A binder for this site on ZapA, a cell division protein from Pseudomonadota, has to cover a helical surface where greasy side chains lie among charged and polar ones. Burying the former can pay, but only if the latter keep their water or find new partners. No binding was measured; all structures and outcomes here were computed.

Target sequence: MSNTSLGAELQQLSYSLEILIIKEPDIDRKEQLREKLQKVLNIIRELVDANVLAATQEYTKARESVEQVNAKILVAIQDLAKVAETINNVSKALDILEKLLKAAKP

Starting minibinder: SEEAAEKFVKELAKEFKKEHGLDENEEKAFENLVELFRELVRAEDVSDKLDFLEAMSDVVYDNKDERLLEILAQFYQELLEYLGENFTFDFFAD

Co-folded model of the target and the binder:
């Protein structure tokens, strides 16, 4: 279902990152994942407080970016060689989420 | 449902405790994780749900005992999979 809400995709992102953290044996990558998860949880709180509007281009871009990262995390859970790439993709999604937040709180 | 989630976590915890010998401190960490799961399911506010999720993660990853950490991590993974399959928390108005 590629037409889920941003909220549903962010929920999935949070849980999928926790599962990836569980499976990642390397302590440095595990800590990098935990850092990214913390940023994800913080940006969710800020977006909820901002009362983000679904009819915006920024919302759509953010939803699609998080959806793509969620798909990559599912792959990385099965192939831990892809964790470093996944961390970079989470960082890119966080940048897009920050743009959405800025648009909601001019 | 909240009732179904309660039955799930109780049965899963029983299975994990049966499989592993746990001392008093290990059982306390396990019970803490069970309670946090219950609170996460019950919470209506997104910030509270995220606070409970962070607390669950802390219970698992603050353990210095590698064996206990592995046991709790496996249990936590099952809880996260259950949440993703059975609860869609819409964080925003769409």
């Amino acid at each position: 279902m590629s037409n889920t809400s941003l909220g549903a995709e962010l929920q999935q992102l949070s849980y999928s990152l926790e599962i990836l953290i569980i499976k990642e044996p390397d302590i440095d990558r595990k800590e990098q994942l935990r850092e990214k998860l913390q940023k994800v949880l913080n940006i969710i709180r800020e977006l909820v407080d901002a009362n983000v509007l679904a009819a915006t281009q920024e919302y759509t871009k953010a939803r699609e970016s998080v959806e793509q990262v969620n798909a990559k995390i599912l792959v990385a859970i099965q192939d831990l060689a892809k964790v470093a790439e996944t961390i970079n993709n989470v960082s890119k999604a966080l940048d897009i989420l920050e743009k959405l937040l800025k648009a909601a709180k001019p | 449902s909240e009732e179904a989630a309660e039955k799930f976590v109780k049965e899963l915890a029983k299975e994990f405790k049966k499989e592993h010998g746990l001392d008093e401190n290990e059982e306390k960490a396990f019970e803490n994780l069970v309670e946090l799961f219950r609170e996460l399911v019950r919470a209506e506010d997104v910030s509270d749900k995220l606070d409970f999720l962070e607390a669950m993660s802390d219970v698992v990853y603050d353990n210095k005992d590698e064996r206990l950490l592995e046991i709790l991590a496996q249990f936590y993974q099952e809880l996260l999979e259950y949440l993703g399959e059975n609860f869609t928390f819409d964080f925003f108005a769409d």

The binder initially laid its third helix across the target's Arg34, Leu41 and Arg45, and its fourth along Tyr15, Glu18, Ile19 and Ile22. Its C-terminal loop reached the target's N-terminal end. Every mutation below was made in the binder, and each variant was compared with the reference, the best design up to that point.

Relative to the starting design, glycine 84 to leucine greatly strengthened the predicted association. The glycine, in the fourth helix, had hardly reached the target's Tyr15, whereas leucine packed against Gln12, Tyr15 and Ser16. Filling that space, with a residue that also suits a helix, apparently outweighed contacts lost elsewhere, including a salt bridge to target Arg34. This became the reference.

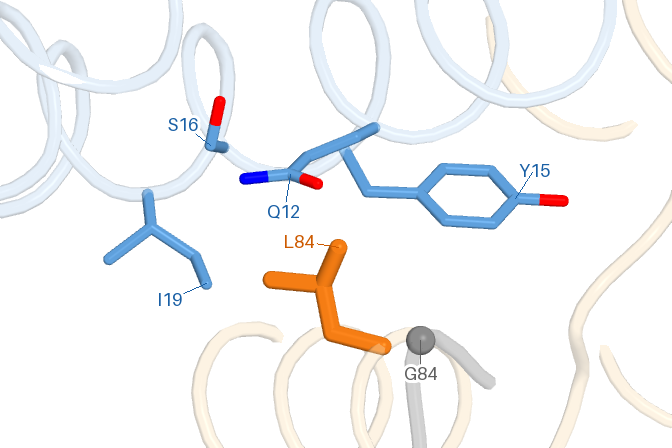
Glycine 84 to leucine beside target Gln12, Tyr15 and Ser16, with the old residue gray, the new one orange and the target's residues blue. In every panel, a dashed line is a polar contact in that particular model; some don't hold up in repeat predictions, and the text doesn't count them.

For serine 57 to tryptophan with leucine 80 to asparagine, the prediction was a large loss of affinity. Trp57, in the third helix, traded a hydrogen bond to target Arg34 for packing on Glu18, Ile21 and Ile22. Asn80, in the fourth, kept target Tyr15 and hydrogen-bonded to Glu18 but let go of Ile19. Either mutation could have been responsible.

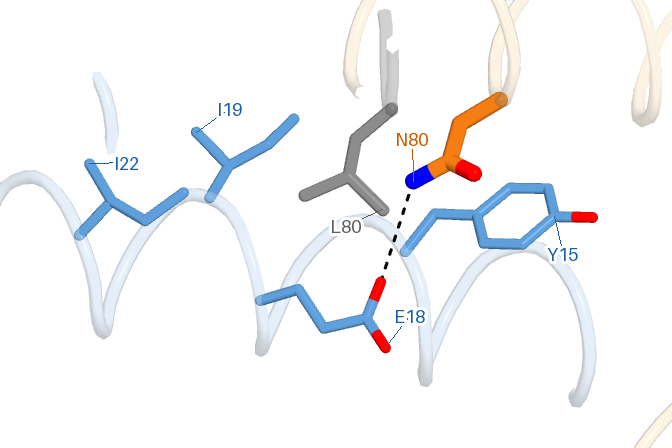
Leucine 80 to asparagine, with target Tyr15, Glu18 and Ile19.

With tyrosine 76 to phenylalanine and phenylalanine 87 to glutamine, affinity was expected to decrease. Removing the hydroxyl at 76 cost the fourth helix a hydrogen bond to target Glu18, though the ring still lay on Ile22. In the loop, Gln87 lost the backbone hydrogen bond to target Gln11. Both losses plausibly mattered.

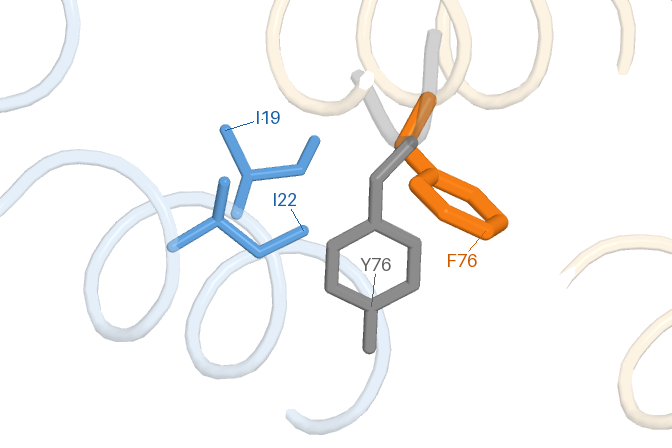
Tyrosine 76 to phenylalanine near target Ile19 and Ile22, with the old binder overlaid on the new pose.

As for serine 47 to glutamate with phenylalanine 87 to tyrosine, the modelled binder bound about as well as before. Glu47 only grazed target Arg45, as the serine had, so the opposite charges never paired. Tyr87 lost the backbone bond to target Gln11, suggesting that this bond was dispensable.

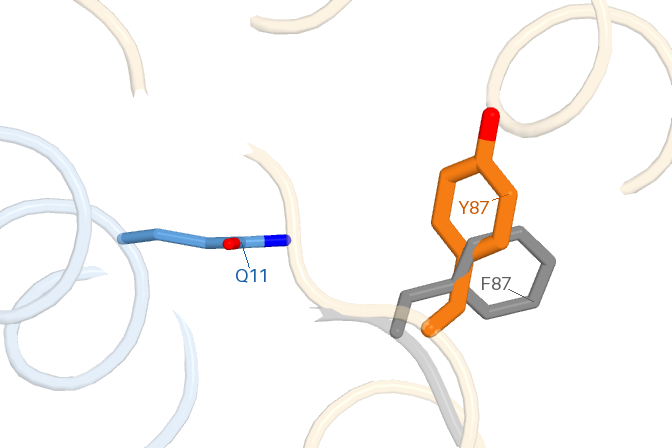
Phenylalanine 87 to tyrosine beside target Gln11.

Incorporating aspartate 94 to asparagine left predicted affinity essentially unaltered. Neither version of this terminal residue held a steady contact with the target, so its charge probably had little to contribute.

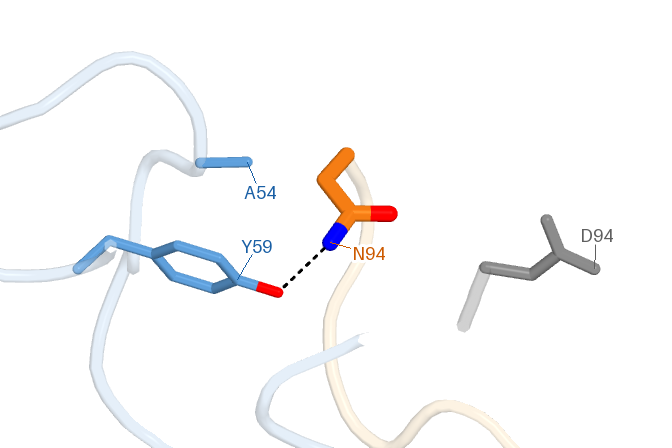
Aspartate 94 to asparagine near target Ala54 and Tyr59, with the old binder overlaid on the new pose.

With leucine 83 to alanine and phenylalanine 91 to leucine, the computed complex weakened. Ala83 still touched target Tyr15. In the loop, Phe91 had covered the target's Gly7, Leu10, Gln11 and Ile44, and leucine retained only Gly7 and Ile44. Both mutations trimmed nonpolar surface, a likely shared cause.

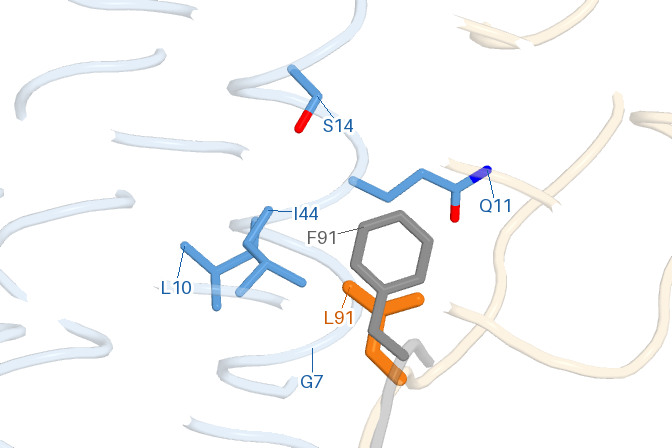
Phenylalanine 91 to leucine, with target Gly7, Leu10, Gln11 and Ile44.

Relative to the reference, leucine 80 to asparagine alone weakened the predicted association. Leucine had spanned target Tyr15, Glu18 and Ile19; asparagine held only Tyr15. A short amide seems a poor substitute on this largely nonpolar patch. The loss was smaller than in the earlier pair, implying that Trp57 had added to the damage.

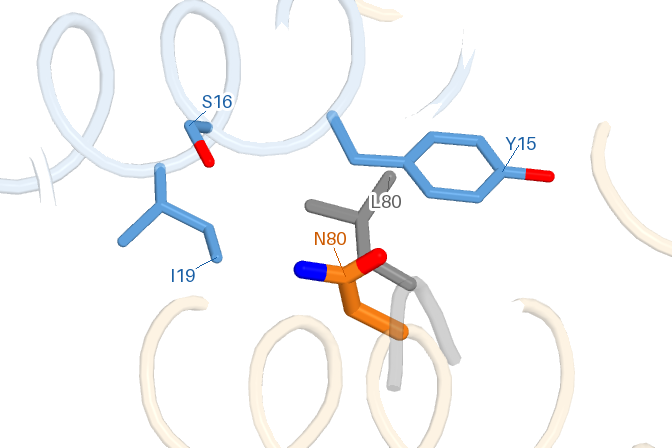
Leucine 80 to asparagine near target Tyr15 and Ile19, with the old binder overlaid on the new pose.

For leucine 50 to arginine with phenylalanine 87 to leucine, the computed outcome was a steep loss of affinity. Arg50 kept the third helix's packing on target Leu41, Ile44 and Arg45 and bonded to the Leu41 backbone, but brought positive charge close to Arg45. The salt bridge from binder Asp51 to that arginine disappeared. Leu87 exchanged its bond to target Gln11 for packing on Gln12 and Tyr15. Repulsion is the likelier culprit, though it was not isolated.

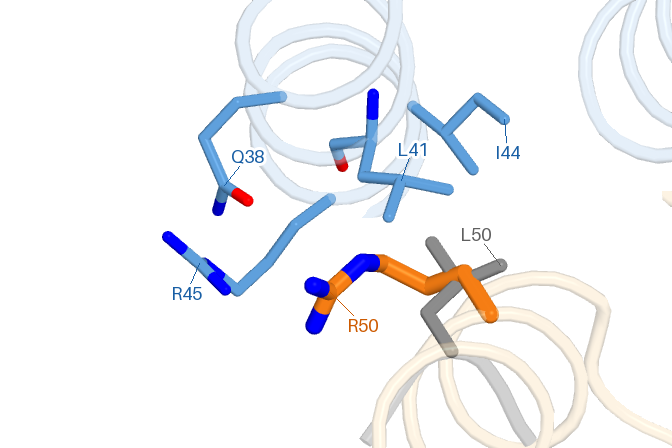
Leucine 50 to arginine, with target Leu41, Ile44 and Arg45.

Given tyrosine 61 to leucine and leucine 80 to glutamine, affinity was expected to fall sharply. Tyr61, in the third helix, had rested on target Arg34, and leucine added Ile21 and Ile22. Gln80, however, lost target Glu18 and Ile19, echoing the lone asparagine and probably explaining part of the fall.

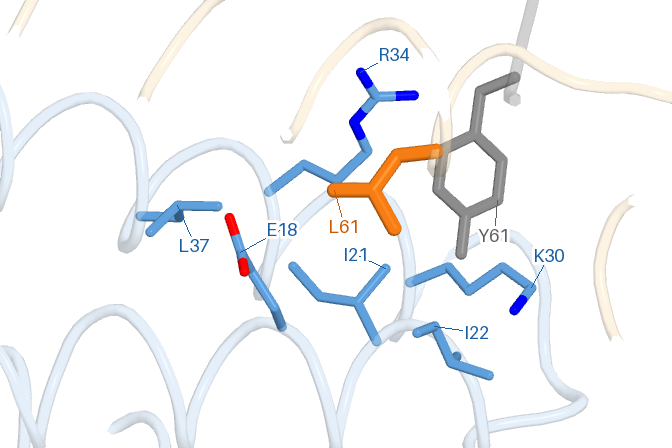
Tyrosine 61 to leucine, with target Ile21, Ile22 and Arg34.

As for aspartate 90 to leucine, the binder ended up with poorer predicted binding. This loop aspartate had hydrogen-bonded to target Ser5 and rested against Gly7, while leucine made no lasting contact. The position appears to need a polar partner for the serine more than added grease.

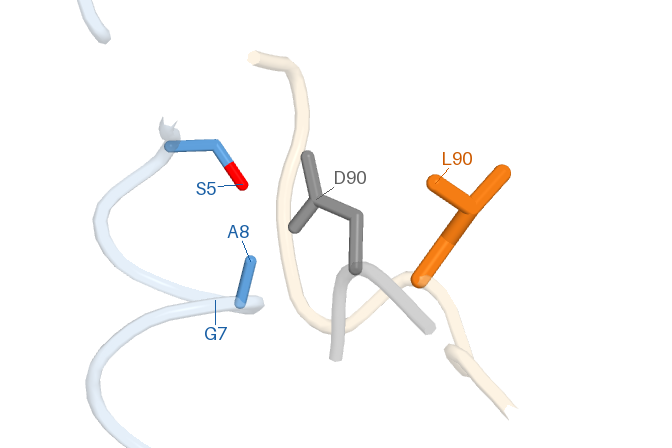
Aspartate 90 to leucine near target Ser5 and Gly7.

Introducing glutamine 77 to aspartate with phenylalanine 89 to tyrosine made little difference to modelled affinity. Asp77, in the fourth helix, kept target Ile22 and swapped packing on Ile19 for a salt bridge to Lys23, perhaps an even trade. Tyr89 preserved the loop's backbone bond to target Gln11.

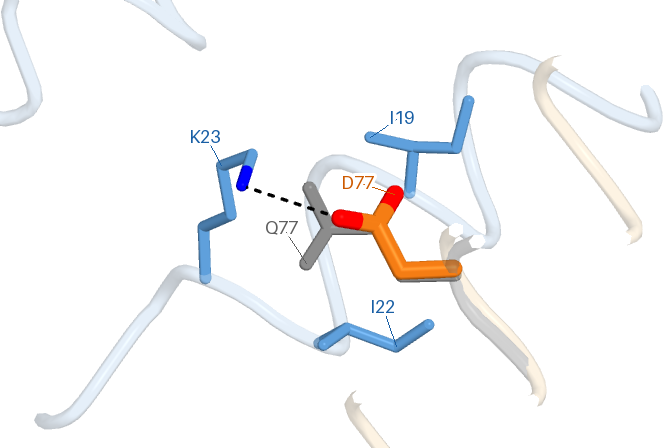
Glutamine 77 to aspartate, with target Ile19, Ile22 and Lys23.

Owing to leucine 84 to tyrosine, the predicted complex weakened greatly. The ring packed on target Gln11, Gln12 and Tyr15, even hydrogen-bonding to Gln12, but left Ser16. Elsewhere, binder Leu50, Leu53 and Tyr76 lost their packing on target Leu41, Tyr15 and Ile22, respectively. A space that accommodated leucine may have been too tight for tyrosine, which would then have shifted both helices.

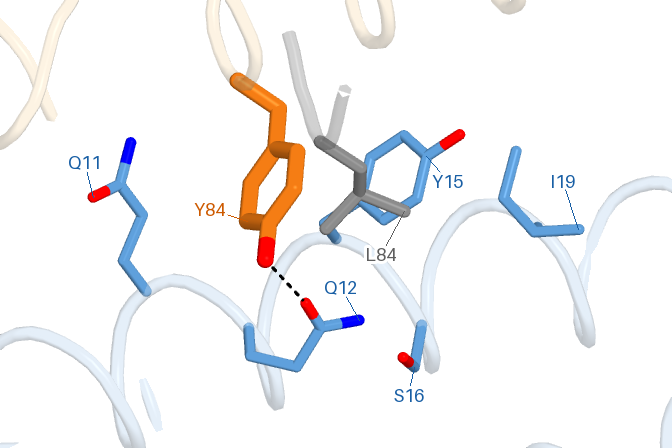
Leucine 84 to tyrosine, with target Gln11, Gln12, Tyr15 and Ser16.

Compared with the reference, tyrosine 76 to lysine did not appreciably alter the computed association. A salt bridge to target Glu18 replaced the hydrogen bond, and the lysine still packed on Ile22. A long carbon stem with a polar tip could evidently do the tyrosine's job.

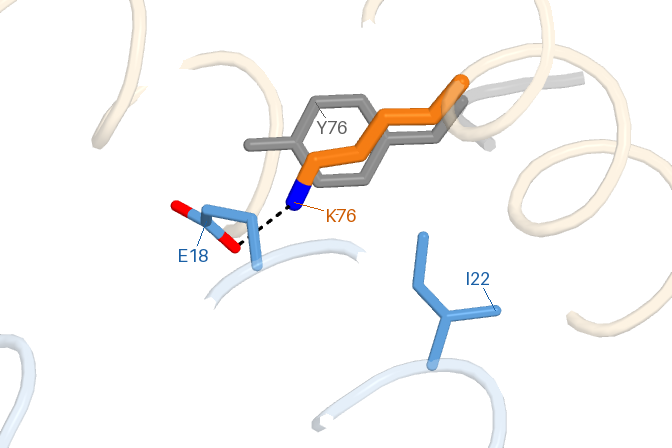
Tyrosine 76 to lysine, with target Glu18 and Ile22.

For leucine 50 to isoleucine with tyrosine 76 to asparagine, the prediction was a loss of affinity. Ile50 kept leucine's partners, target Leu41, Ile44 and Arg45, but Asn76 scarcely reached Glu18 or Ile22. Asparagine was probably too short, although a cost from the branched isoleucine could not be excluded.

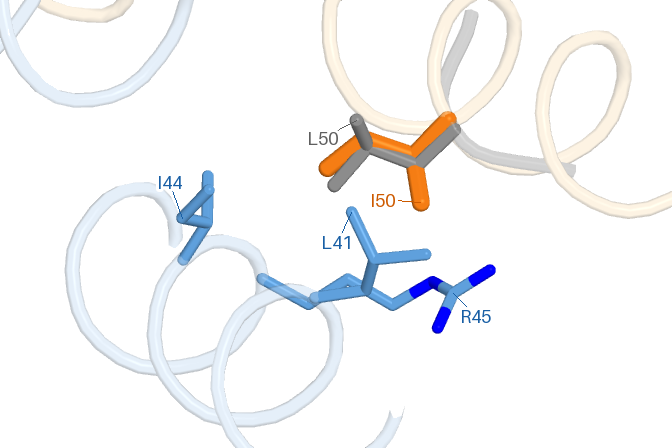
Leucine 50 to isoleucine, with target Leu41, Ile44 and Arg45.

With threonine 88 to proline and phenylalanine 89 to methionine, affinity was expected to increase. Pro88, like the threonine, only brushed the target, and Met89 kept the backbone bond to target Gln11. The contacts do not explain the gain; proline may have stiffened the loop in a useful shape. Both mutations entered the reference.

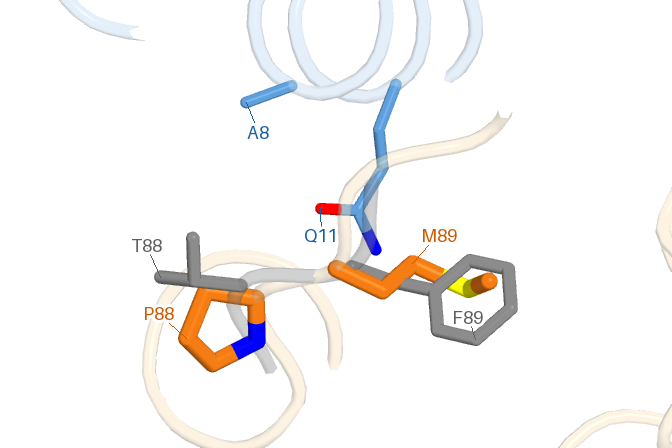
Threonine 88 to proline and phenylalanine 89 to methionine near target Ala8 and Gln11.

As for serine 57 to aspartate with phenylalanine 92 to leucine, the modelled binder bound better. Where serine had just grazed target Glu18, Asp57 formed a salt bridge to Arg34, despite lying close to the like-charged Glu18. Leu92 gave up target Gly7 and Leu10, kept Leu6, Leu47 and Val48, and gained a backbone hydrogen bond to Tyr59. Neighboring binder Phe91 picked up target Val48 and a backbone bond to Ser5. Either the new charge pair or the resettled loop could have helped, and both mutations were carried forward.

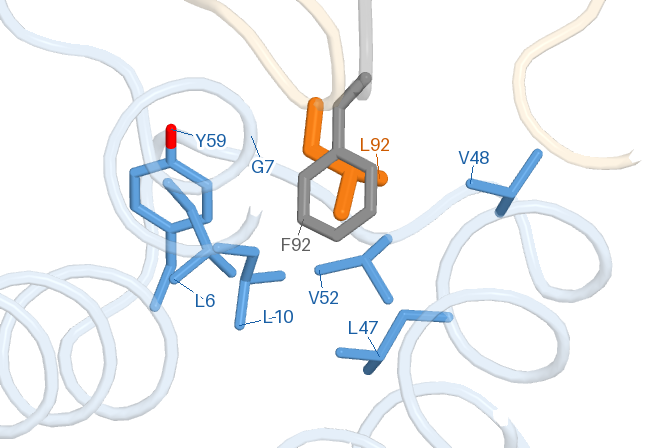
Phenylalanine 92 to leucine, with target Leu6, Leu47, Val48 and Tyr59.

Incorporating leucine 84 to threonine with phenylalanine 91 to lysine sharply reduced predicted affinity. Thr84 barely reached the target surface that leucine had covered around Tyr15. Lys91 lost the backbone bonds to target Ser5 and Gly7 and the packing on Gly7, Ile44 and Val48. Two hydrophobic anchors went together, so their costs could not be separated.

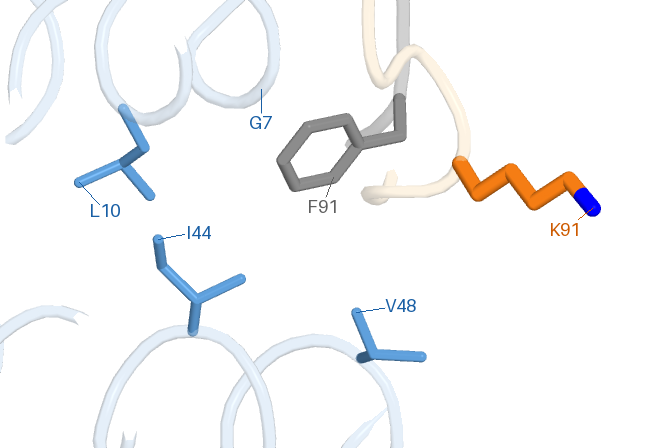
Phenylalanine 91 to lysine near target Gly7, Ile44 and Val48.

With tyrosine 61 to tryptophan and leucine 80 to tryptophan, the computed complex weakened severely. Trp61 kept target Arg34, added Ile21 and Ile22, and hydrogen-bonded to Glu18. Trp80 moved off target Ile19 and onto Ser14, while binder Leu53 and Leu83 both lost target Tyr15. The bulky rings may have pried apart the surrounding packing.

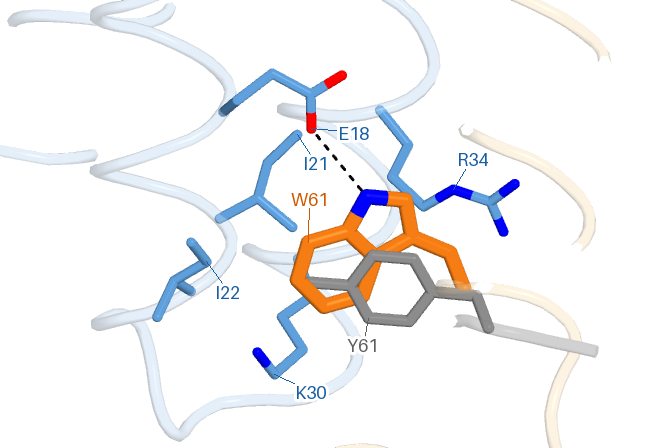
Tyrosine 61 to tryptophan, with target Glu18, Ile21, Ile22 and Arg34.

Relative to the reference, aspartate 23 to threonine with leucine 80 to tryptophan greatly weakened the predicted association. Loop position 23 had no steady target contact either way. Trp80 held target Tyr15 and Ile19 but lost Glu18, and binder Tyr76 lost its hydrogen bond to that glutamate. Crowding at 80 is the simpler explanation, though an indirect effect of Thr23 remains possible.

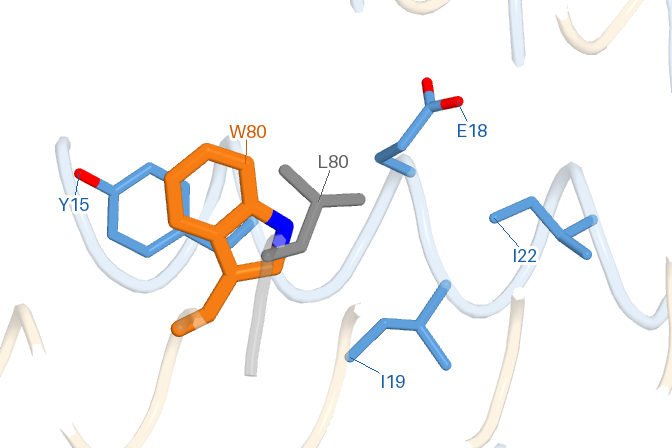
Leucine 80 to tryptophan, with target Tyr15, Glu18 and Ile19.

The best design overall carried glycine 84 to leucine, threonine 88 to proline, phenylalanine 89 to methionine, serine 57 to aspartate and phenylalanine 92 to leucine. It was predicted to bind far better than the starting design, with a confidently modelled interface.

Final sequence: SEEAAEKFVKELAKEFKKEHGLDENEEKAFENLVELFRELVRAEDVSDKLDFLEAMDDVVYDNKDERLLEILAQFYQELLEYLLENFPMDFLAD

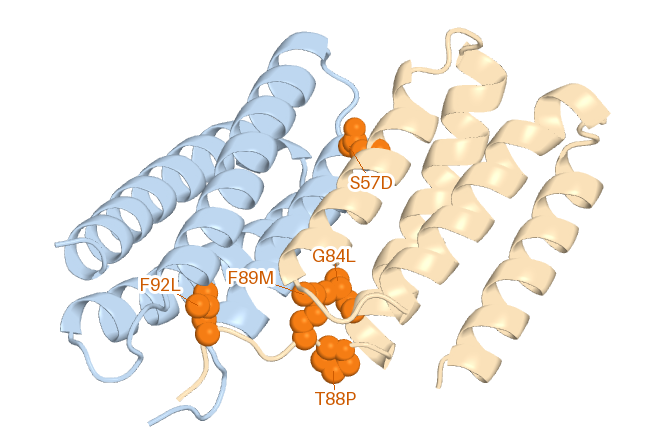
The final complex, with the target pale blue, the binder pale orange and the side chains that differ from the start as orange spheres.

The predictions favor well-fitted, medium-sized hydrophobes around the target's Tyr15, above all leucines at binder positions 80 and 84; variants with polar or bulky aromatic replacements there all fared worse. Position 76 seems to need the length to cover target Ile22 and a polar tip for Glu18, as tyrosine and lysine provide. Along the third helix, the models favor an uncharged Leu50 with acidic residues facing the target's arginines: Asp51 and Glu54 toward Arg45, and Asp57 toward Arg34. Positive charge beside target Arg45 looks best avoided.

In the binder's loop, the predictions favor Asp90 for target Ser5 and an aromatic Phe91 against Gly7, Ile44 and Val48. They also favor Pro88 with Met89, and Leu92 with Asp57, though each was tried only as a pair. Throughout, extra contacts from a larger side chain tended not to pay when the packing around it was disturbed.